# Substitutions in a minibinder against ribosomal protein bS18

The target was bS18, a protein of the bacterial small ribosomal subunit. Its site was a largely helical surface, with a hydrophobic patch bordered by charged side chains and a loop.

Target sequence: MAFKKKFAPRRKFCRFCADKELPIDYKRADILRDFITERGKIIARRITGTCAHHQRVLTREIKRARQMALLIYTATHSSDVKKKSIL

Starting binder, 69 residues in three helices: PSPAERLATRMFDWAEENDPGALGRQIRLLGEHARLERDPNASPREAERVLRRMRRIGRRIHRRMERAQ

This is the structural model for those sequences.
């Protein structure tokens, strides 16, 4: 299996330190997906170059996004079939 | 928390240990849905197809969790 895009060479800088306008936010799962593997694991700092502070924030927001993604299903499965806005 | 939120938490806890690949797929689909929601040129059908896929994956996780109980 080819991993070329998922295993970029290690970088020495944190994207979030370099670009303060780049949000770490569960509502921006389009950004967060760059920091998870296809198997759903959060990519290690040594691979992404993310600093310790931003890695903690990133981990928290990814866990929030995972729960939000499951809420898509559970909101329609429970007693209320109407979906709430979640993004 | 609502019943839907409690179930989502139970499913997340179960899937993190038992089917982390499905969680990865859900995150990627949530990201695609977020992109389509911000894109004025994207059709509502595209966004709905992503939601339907997320629901299918969620249902599979839920069934697997209940069988494993």
């Amino acid at each position: 299996m080819a991993f070329k895009k998922k295993f970029a060479p290690r970088r020495k800088f944190c994207r979030f330190c370099a670009d303060k306008e780049l949000p770490i936010d569960y509502k921006r799962a389009d950004i967060l997906r760059d920091f998870i593997t296809e198997r759903g694991k959060i990519i290690a700092r040594r691979i992404t170059g993310t600093c310790a502070h931003h890695q903690r924030v990133l981990t928290r927001e990814i866990k929030r996004a995972r729960q939000m993604a499951l809420l898509i299903y559970t909101a329609t499965h429970s007693s209320d079939v109407k979906k709430k806005s979640i993004l | 928390p609502s019943p839907a939120e409690r179930l989502a938490t139970r499913m997340f806890d179960w899937a993190e240990e038992n089917d982390p690949g499905a969680l990865g797929r859900q995150i990627r689909l949530l990201g695609e849905h977020a992109r389509l929601e911000r894109d004025p040129n994207a059709s509502p059908r595209e966004a709905e197809r992503v939601l339907r896929r997320m629901r299918r994956i969620g249902r599979r996780i839920h069934r697997r969790m209940e069988r494993a109980q």

At the start, binder helix 1 lay along target Arg66, Gln67, Leu70, Leu71 and Thr74. Helix 2 covered target Ile36, Ala65 and Ala69 and reached the loop around Arg39, while helix 3 met target Ile72, Tyr73 and His77.

All structures and binding outcomes here were predicted in silico, and none was measured. Each variant was made by substituting binder residues in the running best, then compared with it.

## 1. Positions 28 and 32

Changing arginine 28 to threonine and glutamate 32 to tryptophan gave a variant that underperformed the start in silico. Binder Arg28 had hydrogen-bonded to the backbone of target Ile36 and rested against Glu38, whereas the shorter threonine only grazed target Arg33. Tryptophan gave up the glutamate's salt bridge to that arginine and found no stable partner. Either loss could have mattered.

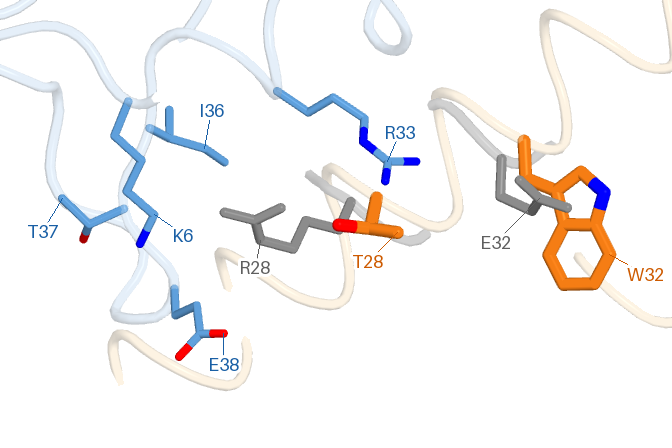
Arginine 28 to threonine and glutamate 32 to tryptophan, with old side chains gray, new ones orange, and target residues including Arg33, Ile36 and Glu38 blue. These views use one predicted model apiece and draw its polar contacts as dashes; some don't hold up in repeat predictions, and the text doesn't count them.

## 2. Positions 30, 32 and 38

This variant combined leucine 30 to isoleucine, glutamate 32 to glutamine and arginine 38 to serine, and it underperformed. Isoleucine kept target Ala65 and Ala69 but lost Ala29, Met68 and Leu87. The neutral glutamine and serine removed the salt bridges to target Arg33 and Asp30, which may have outweighed any relief from repulsion between binder Arg38 and target Arg28.

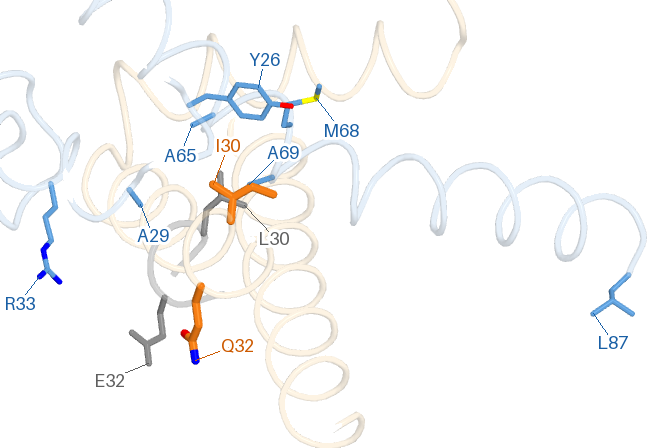
Leucine 30 to isoleucine and glutamate 32 to glutamine, near target Ala29, Arg33, Ala65, Met68 and Ala69.

## 3. Positions 8, 48 and 59

Alanine 8 to valine, glutamate 48 to lysine and arginine 59 to leucine together underperformed by a wide margin. Valine added contact with target Gln67, but binder Thr9 lost its hydrogen bond there and binder Ala4 left target Thr74. The branched side chain may have displaced helix 1. Position 48 stayed off the interface, and position 59 still met target Tyr73.

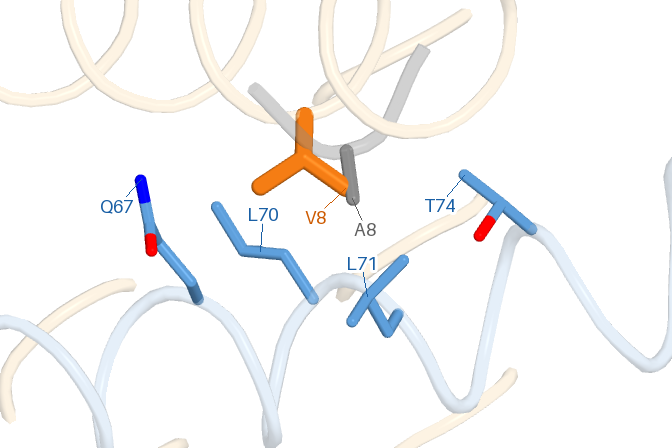
Alanine 8 to valine, beside target Gln67, Leu70, Leu71 and Thr74.

## 4. Positions 48 and 58

With glutamate 48 to lysine and glycine 58 to alanine, the binder underperformed in silico. The added methyl group settled against target Tyr73, while binder Leu23 lost its packing against target Leu70. Lysine had no lasting target contact, so a crowding effect could not be separated from the charge reversal.

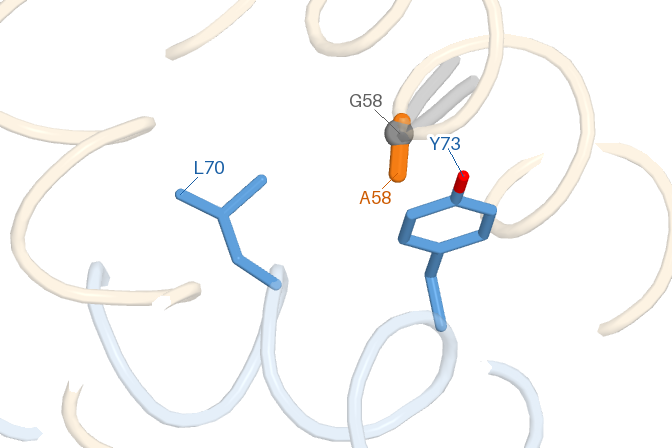
Glycine 58 to alanine, with target Leu70 and Tyr73.

## 5. Positions 5 and 27

Substituting glutamate 5 to lysine and isoleucine 27 to leucine outperformed the start, and both were carried forward. Leucine retained target Ile36 and Ala65 but released Arg66, and binder Gln26 gained contact with target Ala69. Position 5 only brushed target Leu71 in either form. Helix 2 may have seated better, though these small changes did not clearly explain the gain.

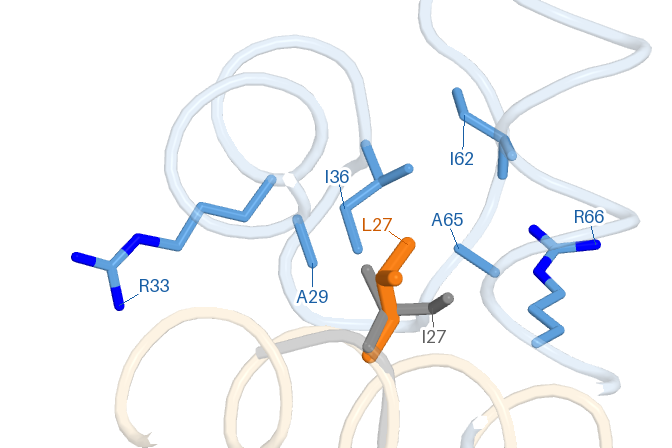
Isoleucine 27 to leucine, among target Ile36, Ala65 and Arg66.

## 6. Positions 23 and 62

Leucine 23 to tryptophan with histidine 62 to serine underperformed the running best severely. The variant could not be placed reliably on the target. Histidine had hydrogen-bonded to target Tyr73 and packed against it and His77, a reach that serine probably lacked. Leucine had only skimmed target Leu70, but tryptophan's bulk might also have interfered.

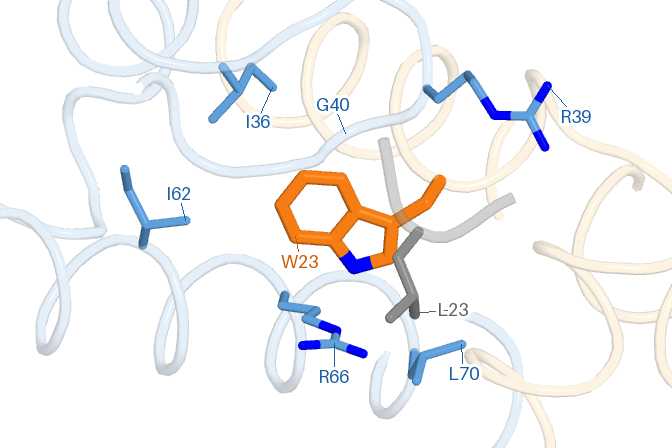
Leucine 23 to tryptophan, near target Ile36, Arg66 and Leu70.

## 7. Positions 31 and 54

The variant carrying glycine 31 to tryptophan and methionine 54 to tryptophan roughly matched the running best and was not kept. Binder Trp31 spread over target Ala29, Leu32, Arg33 and Ile36, while binder Trp54 kept target Ile72 and exchanged Ala69 for Tyr73. However, binder Leu27 and Leu30 lost target Ile36 and Ala29, respectively, suggesting that new packing largely replaced old.

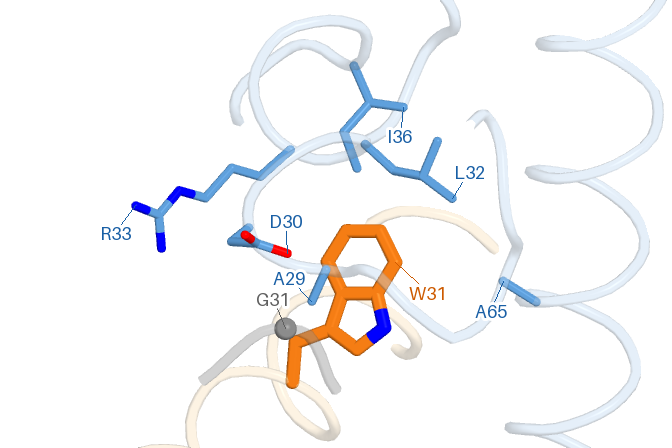
Glycine 31 to tryptophan, with target Ala29, Leu32, Arg33 and Ile36.

## 8. Positions 12 and 24

Phenylalanine 12 to isoleucine and glycine 24 to isoleucine outperformed in silico, giving a new running best. Binder Ile12 kept target Arg66, Gln67 and Leu70 while dropping Lys63, and binder Ile24 leaned on target Glu38 and Gly40. Binder Glu16 gained a salt bridge to target Arg66, perhaps given room by removal of the ring, although binder Arg28 lost its hydrogen bond to target Ile36.

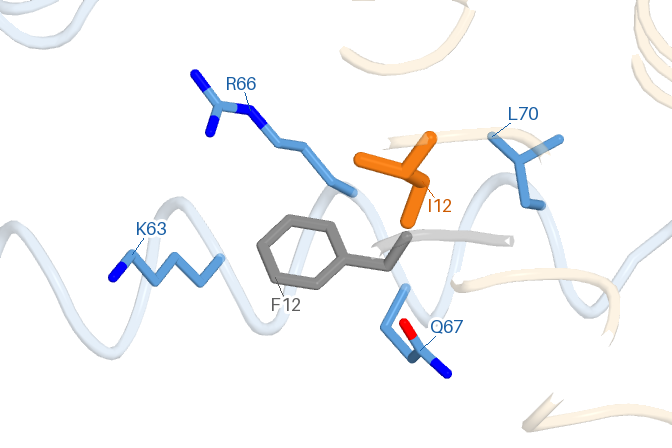
Phenylalanine 12 to isoleucine, beside target Lys63, Arg66, Gln67 and Leu70.

## 9. Positions 8, 16 and 28

After alanine 8 to leucine, glutamate 16 to alanine and arginine 28 to lysine, the design underperformed heavily. Leucine reached target Leu71 and Thr74, but the hydrogen bonds from binder Ala4 to target Thr74 and binder Thr9 to target Gln67 disappeared. This echoed the valine variant and suggested limited room at position 8. The salt bridge to target Arg66 also vanished, while lysine remained near the similarly charged target Arg33.

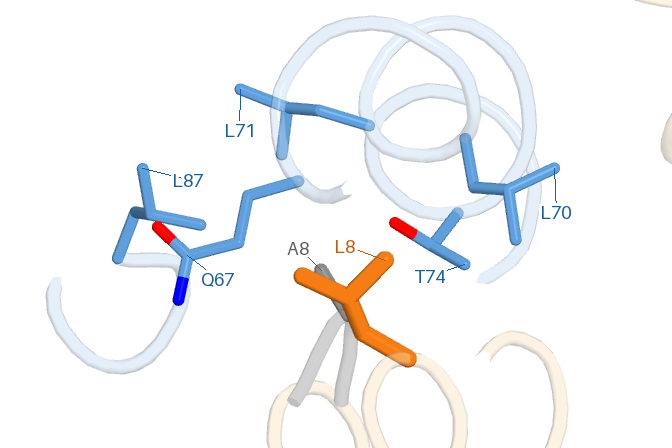
Alanine 8 to leucine, near target Gln67, Leu70, Leu71 and Thr74.

## 10. Positions 21 and 37

Glycine 21 to alanine and glutamate 37 to alanine left performance about level, and neither was retained. Neither position held a steady target contact before or after. Elsewhere, binder Glu17 paired with target Lys41 and binder Gln26 slipped off target Leu70.

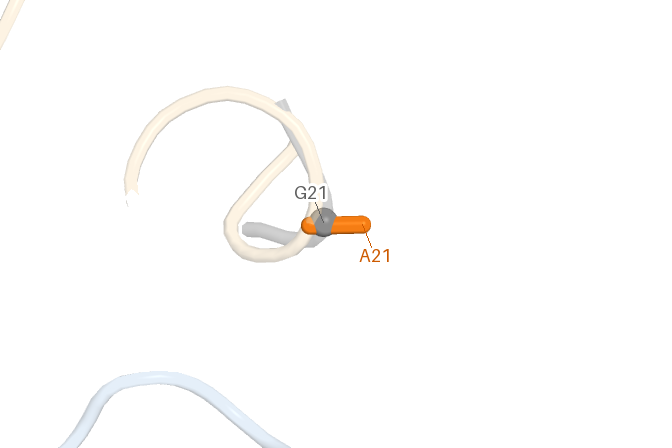
Glycine 21 to alanine, with no target residue close enough to draw.

## 11. Positions 4, 11 and 27

Combining alanine 4 to valine, methionine 11 to tyrosine and leucine 27 to isoleucine greatly underperformed, with no dependable binding arrangement predicted. Alanine had sat against target Thr74, methionine against target Leu70 and Tyr73, and leucine against target Ala65 and Arg66. Since the starting design had accommodated Ile27, added bulk on helix 1 seemed the likelier cause.

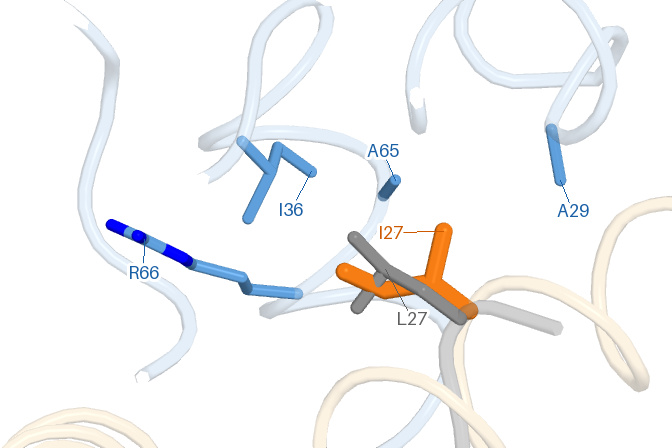
Leucine 27 to isoleucine, with target Ala29, Ile36, Ala65 and Arg66.

## 12. Positions 26 and 59

Glutamine 26 to glutamate plus arginine 59 to leucine performed on a par with the running best, which stayed in place. Glutamate touched target Leu70 more lightly than glutamine had. Leucine lay against target Tyr73 as arginine had, suggesting that this contact depended more on nonpolar surface than on positive charge.

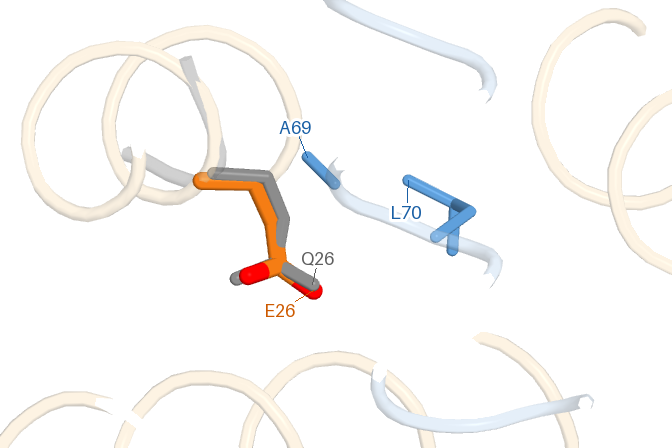
Glutamine 26 to glutamate, beside target Ala69 and Leu70.

## 13. Positions 7, 27 and 30

Leucine 7 to glutamate, leucine 27 to isoleucine and leucine 30 to isoleucine made little difference in silico and were not adopted. Glutamate preserved the contact with target Thr74. Both isoleucines lost target Ala65, but binder Ile30 picked up target Tyr26 and Leu87. This patch apparently tolerated some reshuffling among aliphatic side chains.

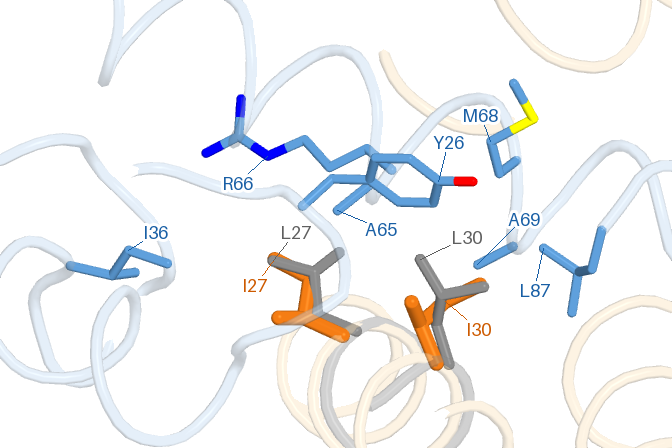
Leucine 30 to isoleucine and leucine 27 to isoleucine, among target Tyr26, Ala65, Arg66, Met68 and Leu87.

## 14. Positions 12 and 34

A variant with isoleucine 12 to tyrosine and alanine 34 to asparagine underperformed sharply. Tyrosine hydrogen-bonded to target Arg66 but gave up packing against Gln67 and Leu70, while position 34 touched target Lys27 either way. A poorly fitting aromatic ring was a plausible cause, though it was not tested alone.

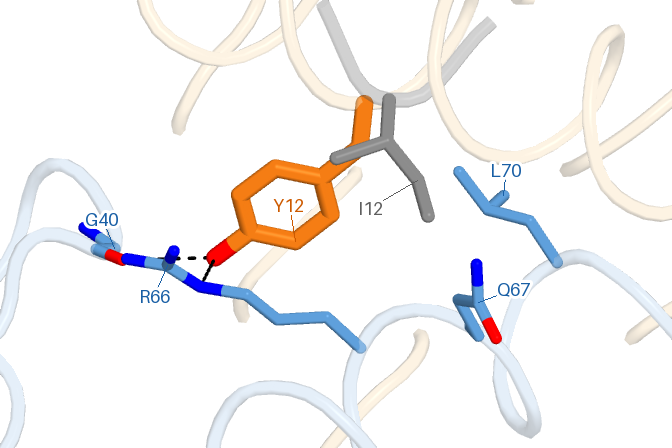
Isoleucine 12 to tyrosine, near target Arg66, Gln67 and Leu70.

## 15. Positions 23, 38 and 59

Leucine 23 to tyrosine, arginine 38 to proline and arginine 59 to glutamate underperformed by a large margin. No trustworthy complex emerged, so the new contacts were unknown. Proline could have disrupted helix 2, tyrosine could have crowded the space near target Leu70, and glutamate may have suited target Tyr73 less than arginine or leucine did.

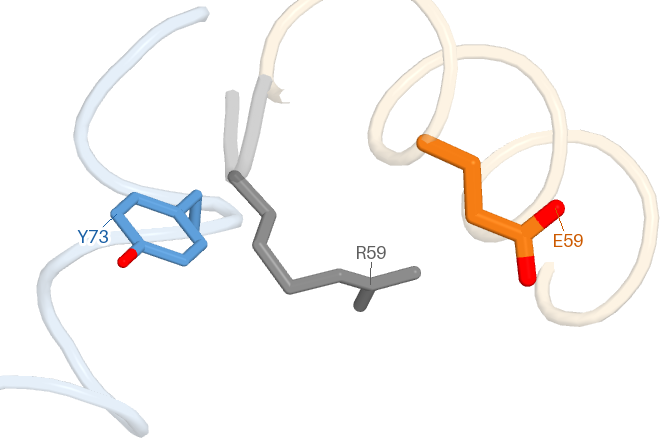
Arginine 59 to glutamate beside target Tyr73, with the variant laid onto the earlier design's pose.

## 16. Positions 12, 24 and 61

With isoleucine 12 to serine, isoleucine 24 to glycine and isoleucine 61 to valine, the variant outperformed in silico and became the running best. The smaller residues themselves made little or no target contact, and binder Thr9 lost its hydrogen bond to target Gln67. Yet binder Ala8 regained target Leu71, binder Pro20 met target Lys41, and binder Gly21 formed a backbone hydrogen bond with target Arg39. Removing bulk probably let neighbouring residues settle closer.

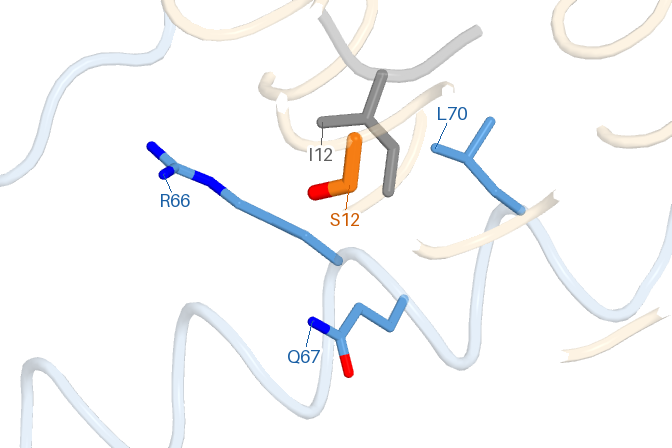
Isoleucine 12 to serine, with target Arg66, Gln67 and Leu70.

## 17. Positions 3 and 10

Proline 3 to arginine and arginine 10 to alanine roughly tied with the running best and were left out. Neither original residue had engaged the target consistently, and the new arginine merely brushed target Val81, consistent with both positions being peripheral.

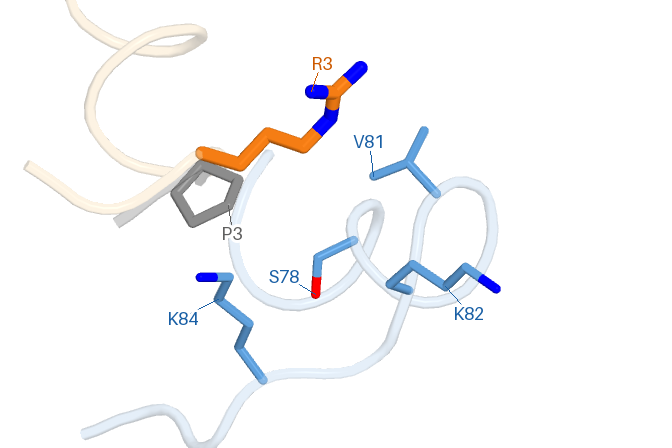
Proline 3 to arginine, near target Ser78, Val81, Lys82 and Lys84.

## 18. Positions 7, 16 and 38

Leucine 7 to glutamate, glutamate 16 to phenylalanine and arginine 38 to isoleucine underperformed drastically, leaving the binder's placement uncertain. The substitutions removed the charges that had paired with target Arg66 and Asp30. Because glutamate at position 7 had been tolerated in variant 13, the changes at 16 and 38 were the stronger suspects.

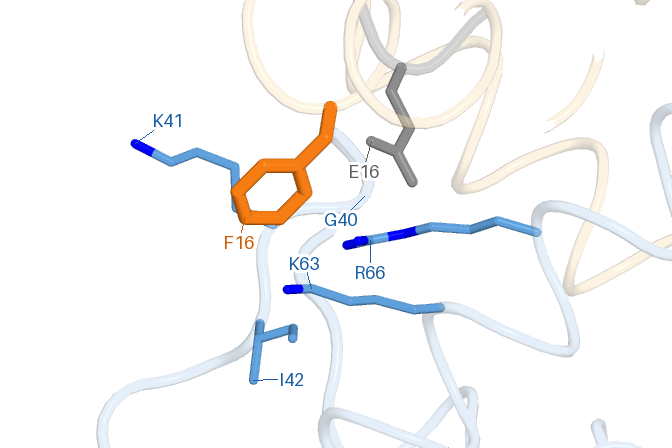
Glutamate 16 to phenylalanine, with target Lys41, Lys63 and Arg66.

## The resulting design

Variant 16 was the overall best and far outperformed the start in silico, with a confidently predicted interface. It carried glutamate 5 to lysine, phenylalanine 12 to serine, isoleucine 27 to leucine and isoleucine 61 to valine. Position 24 had returned to glycine.

Final sequence: PSPAKRLATRMSDWAEENDPGALGRQLRLLGEHARLERDPNASPREAERVLRRMRRIGRRVHRRMERAQ

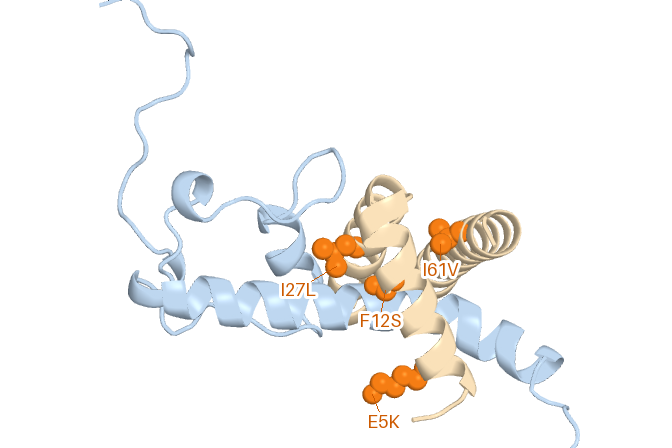
The final complex, with the target pale blue, the binder pale orange and side chains that differ from the start as orange spheres.

## What the target wants from a binder

Substitutions always came in groups, so preferences at single positions remained inferences.

The predictions favored a nonpolar centre: binder Leu27 and Leu30 over target Ile36, Ala65 and Ala69, binder Met11 on target Leu70 and Tyr73, and binder Leu51 and Met54 on target Ile72. Target Tyr73 also took a hydrogen bond from binder His62 and packing from arginine or leucine at binder position 59.

Around that centre, they favored small binder residues: Ala4 and Ala8 against the target helix, serine at 12, and glycine at 24, beside the bond from binder Gly21 to the target loop. Complementary charges completed the interface, with binder Glu16 facing target Arg66 and binder Arg38 facing target Asp30.

The predictions disfavored variants that enlarged binder positions 4 or 8, placed aromatic rings at 11, 12 or 23, or removed salt bridges or His62. Extra contact from a larger side chain did not improve predicted binding when it came with the loss of helix 1's hold on target Thr74.